User: The target is a PemK/MazF family toxin from a type II toxin-antitoxin system: MKGDIVFVRFPYTDMTNAKPRPALVLHEEKDEVVLAYISSRVPIVPTKTDVLVLRSDSFFEATGLKRDSVIKLSVLATLKKWFIEGLFGEADGTLRHEINTKLALCYRL

The starting design is a 90-residue minibinder: SESEQRFIAQILIDDLSDFADELIEKTGSKIAKELAKELEKLHEKGSGLKEVFSFLKNFKGIDFIENELKKKKGETAKFLVSMIKEAKAQ

A model of the two together, with the target as the first chain:
Amino acid sequence: MKGDIVFVRFPYTDMTNAKPRPALVLHEEKDEVVLAYISSRVPIVPTKTDVLVLRSDSFFEATGLKRDSVIKLSVLATLKKWFIEGLFGEADGTLRHEINTKLALCYRL
Amino acid sequence: SESEQRFIAQILIDDLSDFADELIEKTGSKIAKELAKELEKLHEKGSGLKEVFSFLKNFKGIDFIENELKKKKGETAKFLVSMIKEAKAQ
Repeated sequence: MKGDIVFVRFPYTDMTNAKPRPALVLHEEKDEVVLAYISSRVPIVPTKTDVLVLRSDSFFEATGLKRDSVIKLSVLATLKKWFIEGLFGEADGTLRHEINTKLALCYRL
Repeated sequence: SESEQRFIAQILIDDLSDFADELIEKTGSKIAKELAKELEKLHEKGSGLKEVFSFLKNFKGIDFIENELKKKKGETAKFLVSMIKEAKAQ
């Protein structure tokens, strides 16, 4: 599960239906996961915590993503595993290396 | 939780930005152009839900945006209308 790109439906407290979204699994507990947000809106100027996942990247196909995307490592959530509806794909070794490099740069004390 | 709210905030920003782009394309709306510009700033910062709600509540063209959304069908339009209503209630 760590390194997987999963399909997540976020509940909201009112009657609004939230559509499922891709997210990267960074950490797994017994009943919960830590997820990083994935957006299909690629920023003009990525921040230090942004990891681009472009259709031109060799690692793109393994992710199961359909569009140019950005993993926003600054935007994390802890969710119960039952909000995961399925698997998109995974971050392969090349992408994991880039993610880990940026995690170390941004969160090392 | 606050971490869940940050995810919801980014979903809201992305979906509202997509709608603003659509409205600009179809009508050239100046209100939608200003909305898209401000939403891009929030997107780049990874803003939390409280900040996004404060922005929406104080955005001068928010009623126009809400009315245009009410003309659309689908889960995304309903989600966005609900979020604007909640922001106004803050």

How does it sit on the toxin?

Reply: Mainly through helix 1. Binder Phe7 lies against a largely hydrophobic patch that includes target Phe10, Tyr37 and Val75. Further along, binder Asp14 hydrogen-bonds to target Tyr37 and Ser39, Asp15 pairs with target Arg21, and Asp18 and Asp21 pair with target Arg41. All structures and binding effects here are computed rather than measured.

User: What does Asp18Tyr do to the binder?

Reply: Predicted affinity is essentially unchanged. The salt bridge to target Arg41 gives way to packing against that arginine and a hydrogen bond to target Ser40, perhaps an even trade. The start remains the incumbent, the design on which the next mutant is built.

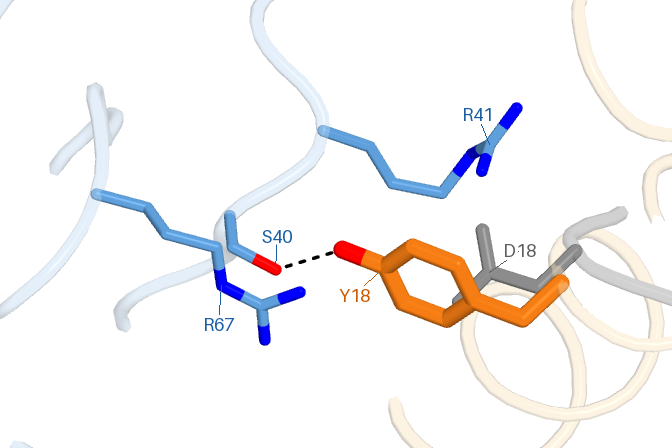
Asp18Tyr, with the old side chain gray, the new one orange, and target Ser40, Arg41 and Arg67 blue. The close-ups each come from a single predicted structure, whose polar contacts are dashed; only those that persist from model to model count as bonds in the text.

User: And Glu4Ser with Asp14Leu?

Reply: This mutant underperforms in silico. Binder Ser4 only grazes target Leu79, where glutamate rests, and Leu14 cannot hydrogen-bond to target Tyr37 and Ser39. Losing those bonds is a plausible cause, though neither mutation is isolated.

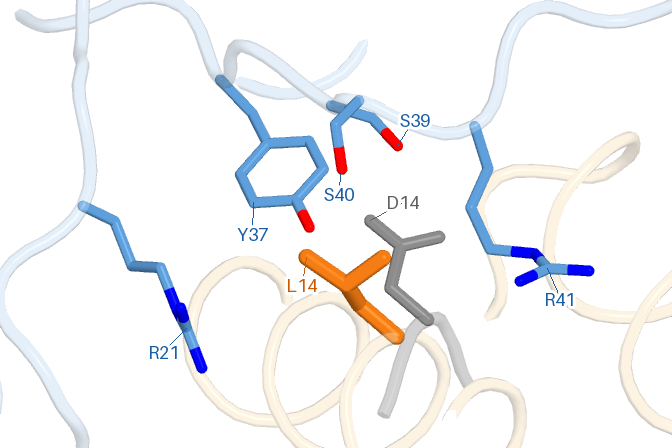
Asp14Leu with target Arg21, Tyr37, Ser39, Ser40 and Arg41.

User: What about Ser17Tyr plus Phe79Leu?

Reply: Predicted affinity decreases. Binder Tyr17 leans on target Arg41 as serine does, while Leu79 in helix 5 gives up faint contact with target Thr16 and Asn17. These small shifts do not explain the decline.

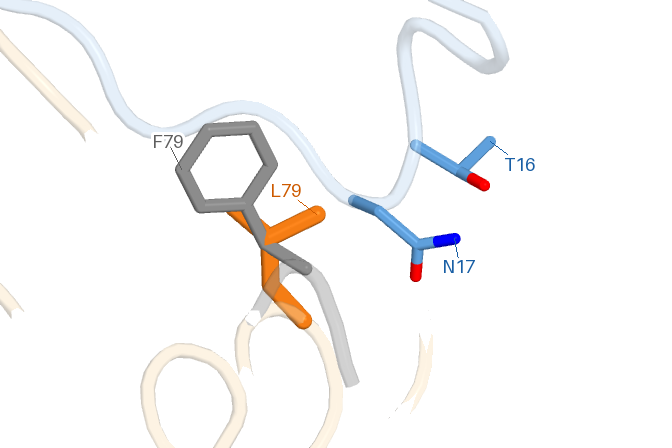
Phe79Leu with target Thr16 and Asn17.

User: How does Ser17Leu compare?

Reply: It ties with the incumbent. Leucine still lies against target Arg41, and binder Glu40 gains a salt bridge to that arginine, without evident benefit.

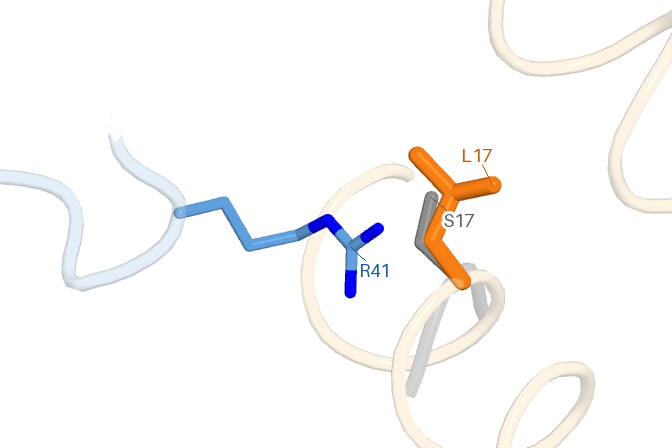
Ser17Leu beside target Arg41.

User: What happens with Ser3Gly and Glu4Leu?

Reply: The pair outperforms the start in silico and becomes the incumbent. Binder Gly3 loosens contact with target Ala77, while position 4 moves from target Leu79 to Phe10 and Pro11. Leucine probably suits these nonpolar neighbours better than a carboxylate does, but the credit belongs to the pair.

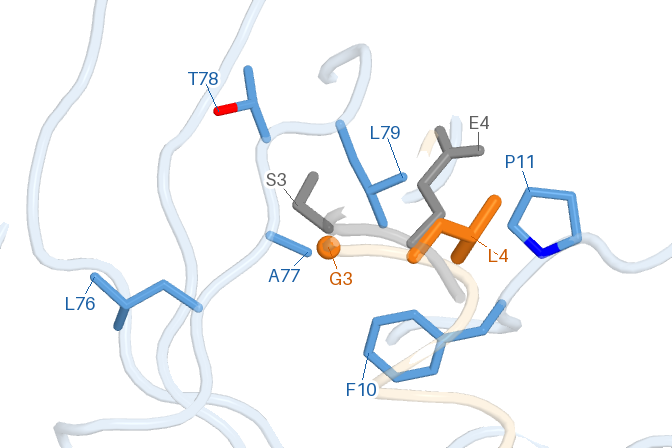
Ser3Gly and Glu4Leu with target Phe10, Pro11, Leu76, Ala77 and Leu79.

User: On that background, what about Arg6Gln with Glu75Leu?

Reply: The calculation shows no preference, so the incumbent stays. Binder Gln6 loses arginine's hydrogen bond to the target Ser74 backbone and most of its contact with target Val75. Binder position 75 only skims the loop around target Ala18 with either side chain.

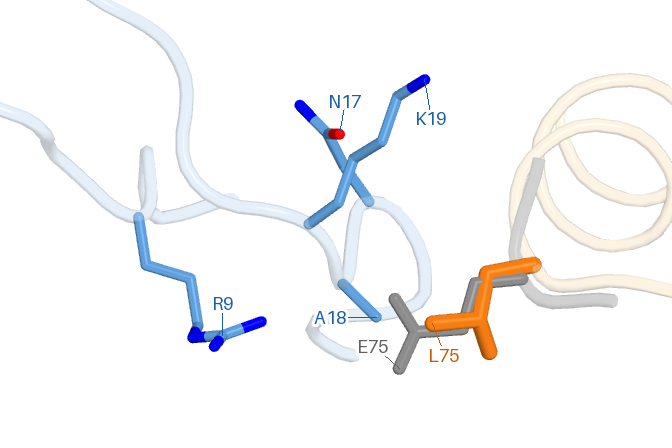
Glu75Leu with target Arg9, Asn17, Ala18 and Lys19.

User: And Asp21Glu?

Reply: Predicted affinity holds steady, and aspartate stays. Both acids form a salt bridge with target Arg41, whose flexible side chain may accommodate either length.

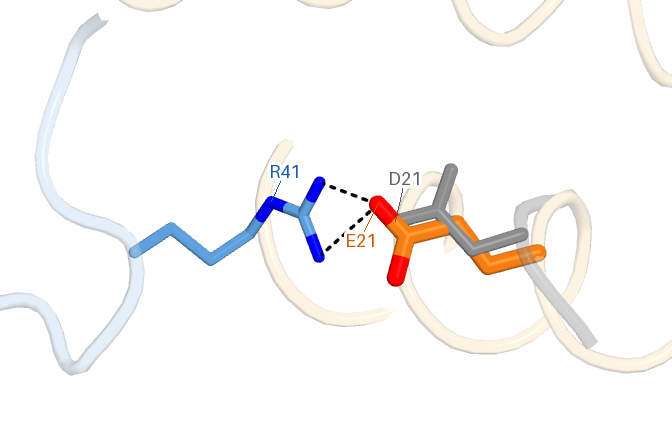
Asp21Glu beside target Arg41.

User: How does Ser82Met fare?

Reply: It is a comparable predicted binder and is not kept. This helix 5 position exchanges contact with target Met15 for contact with target Tyr12, apparently to no net advantage.

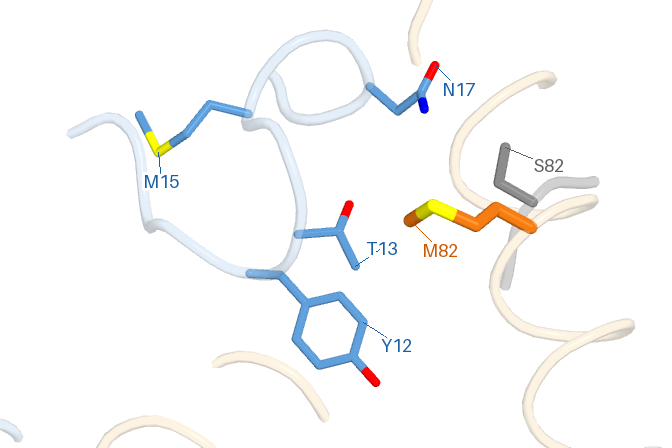
Ser82Met with target Tyr12, Thr13, Met15 and Asn17.

User: What does Phe7Val do?

Reply: Predicted affinity increases, making this mutant the incumbent. Valine retains target Phe10, Tyr37 and Val75 but no longer reaches Leu35, Ala36, Leu76 or Ala77. Binder Gln10 also loses a backbone hydrogen bond with target Tyr37. Contacts alone do not explain the gain; possibly the ring crowds this patch and a smaller hydrophobic group lets the helix settle.

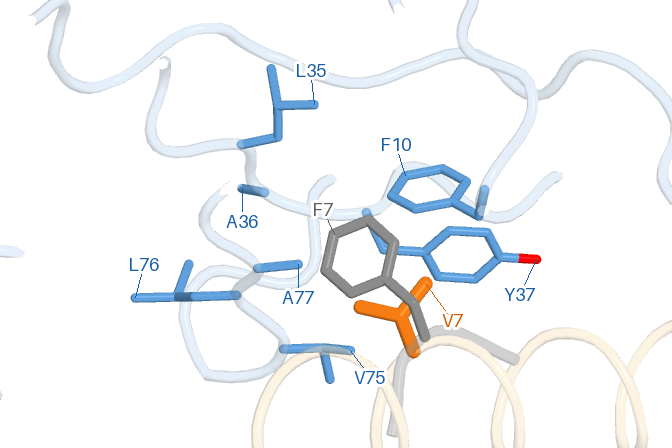
Phe7Val with target Phe10, Leu35, Ala36, Tyr37, Val75, Leu76 and Ala77.

User: And His43Asp, in helix 2?

Reply: It is favored by the calculation and carried forward. Histidine just brushes target Pro43 and Lys72, and aspartate has no lasting target contact. Elsewhere, binder Leu4, Arg6 and Ile8 gain contact with target Leu79, Val75 and Phe10, respectively. The effect may be indirect, through the seating of helix 1 or added negative charge near a basic surface.

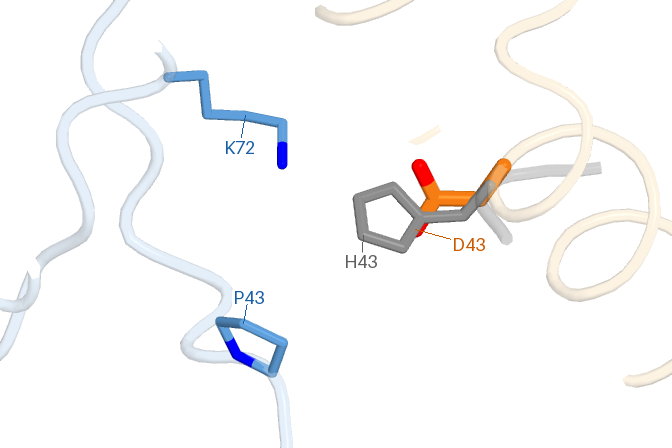
His43Asp with target Pro43 and Lys72.

User: What about Ile31Thr together with Glu86Lys?

Reply: The mutant matches the incumbent in silico and is set aside. Binder position 31 stays out of the interface, while Lys86 rests more fully against target Tyr12 than glutamate does.

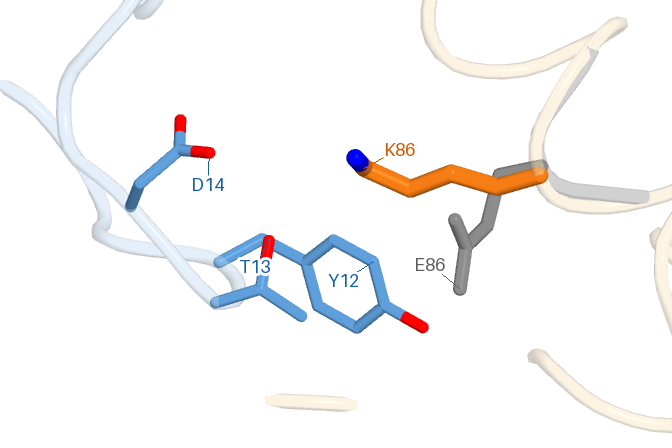
Glu86Lys with target Tyr12, Thr13 and Asp14.

User: How does Glu75Ala behave?

Reply: It is expected to leave affinity about the same. In the current incumbent, binder Glu75 forms a salt bridge with target Arg9 and lies against target Lys19. Alanine loses the bridge and only grazes that lysine, and binder Leu4 leaves target Leu79, so these contacts seem dispensable.

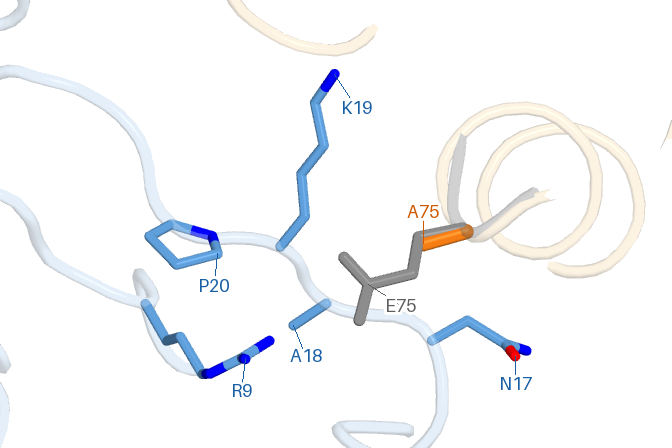
Glu75Ala with target Arg9, Asn17, Ala18, Lys19 and Pro20.

User: And reversing the charge with Glu75Arg?

Reply: The calculation is indifferent. Arginine brings a like charge near target Arg9 but hydrogen-bonds to the target Ala18 backbone, and binder Leu4 again leaves target Leu79. Charge at position 75 appears to matter little.

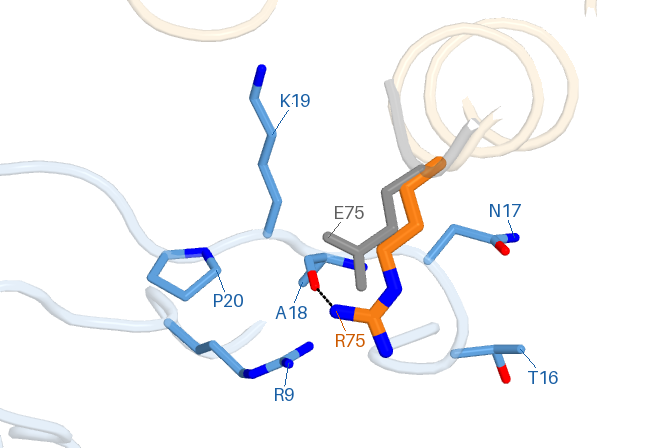
Glu75Arg with target Arg9, Asn17, Ala18 and Lys19.

User: What does Gln10Phe do?

Reply: It gives a far poorer predicted binder. Glutamine sits against target Tyr37 and Lys72; phenylalanine keeps both and adds target Val75. No lost contact accounts for the drop, but a rigid, nonpolar ring may fit badly where a slimmer polar side chain lies beside lysine.

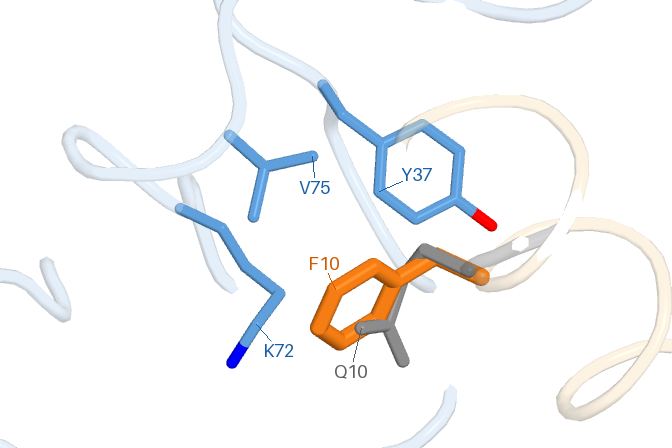
Gln10Phe with target Tyr37, Lys72 and Val75.

User: How about Phe79Tyr?

Reply: Modelled affinity stays level. Phenylalanine skims target Arg21, whereas tyrosine settles against target Ala18, a shift that does not displace the incumbent.

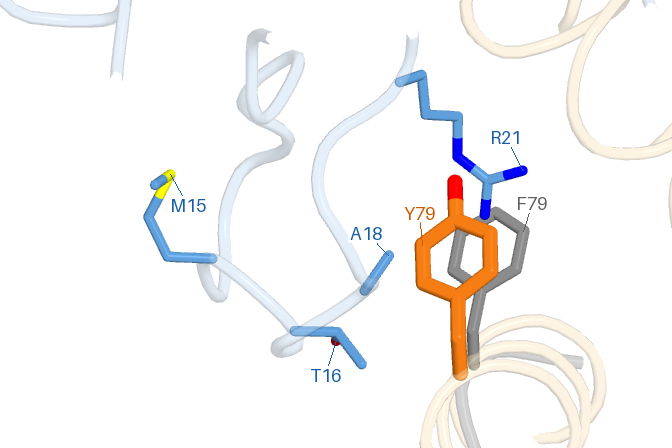
Phe79Tyr with target Met15, Thr16, Ala18 and Arg21.

User: And Glu75Gly?

Reply: It is neutral in silico, so glutamate stays. Glycine gives up target Arg9 and Lys19 and merely brushes target Ala18. As with alanine and arginine, the salt bridge seems to contribute little.

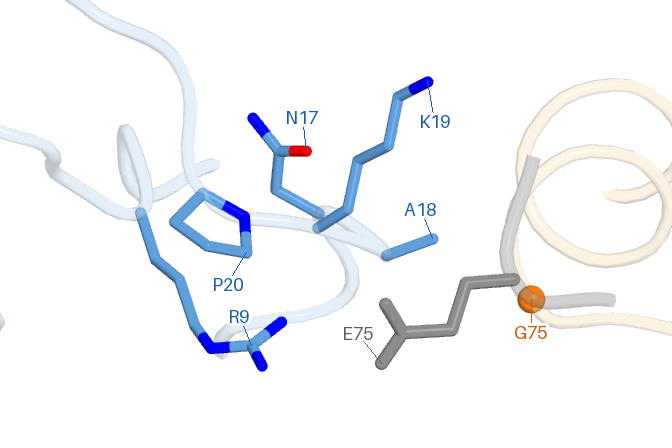
Glu75Gly with target Arg9, Asn17, Ala18, Lys19 and Pro20.

User: What happens with Asp15Tyr and Ser17Asp?

Reply: Together they are expected to reduce affinity. Binder Tyr15 trades the salt bridge with target Arg21 for packing there and a hydrogen bond to the target Lys19 backbone. Binder Asp17 still touches target Arg41, which gains salt bridges from binder Glu40 and Asp43. Meanwhile binder Leu4, Ile8 and Asp18 lose packing against target Leu79, Phe10 and Arg41, respectively. The missing bridge may matter, but either mutation could be responsible.

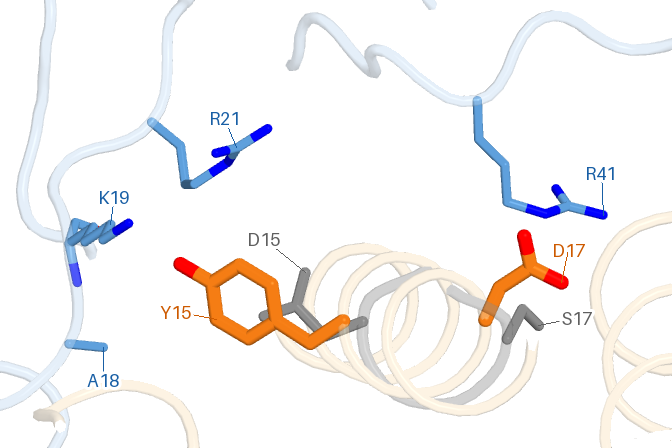
Asp15Tyr and Ser17Asp with target Ala18, Lys19, Arg21 and Arg41.

User: Which design ranks highest overall?

Reply: The one carrying Ser3Gly, Glu4Leu, Phe7Val and His43Asp, a far better predicted binder than the start: SEGLQRVIAQILIDDLSDFADELIEKTGSKIAKELAKELEKLDEKGSGLKEVFSFLKNFKGIDFIENELKKKKGETAKFLVSMIKEAKAQ

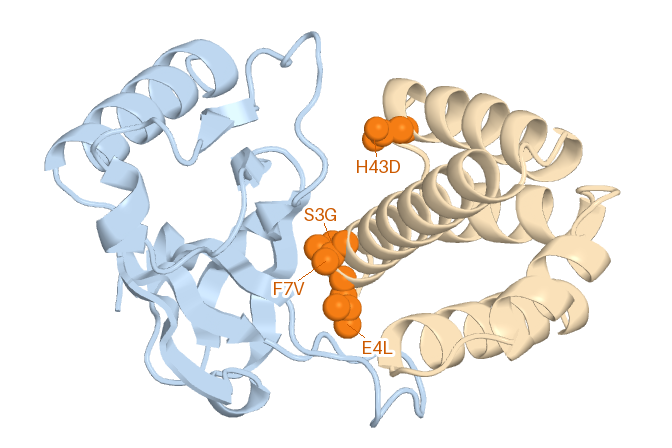
The final complex, with the target pale blue, the binder pale orange and side chains that differ from the start as orange spheres.

User: What does this target want from a binder?

Reply: The predictions favor a helix with a hydrophobic stretch followed by an acidic one. Binder Leu4, Val7, Ile8 and Ile11 cover the surface around target Phe10 and Tyr37, with valine preferred to phenylalanine at position 7. Binder Leu49, Phe53 and Met83 add nonpolar contact with target Tyr12.

In the acidic stretch, binder Asp14 hydrogen-bonds to target Tyr37 and Ser39, Asp15 pairs with target Arg21, and Asp18 and Asp21 meet target Arg41, although position 18 tolerates tyrosine. Aspartate is also favored over histidine at binder position 43, while position 75 accepts varied side chains.

The predictions argue against phenylalanine in place of binder Gln10 and, less certainly because the evidence comes from double mutants, against removing the acids at positions 14 and 15. On this surface, a side chain that touches more is not necessarily favored.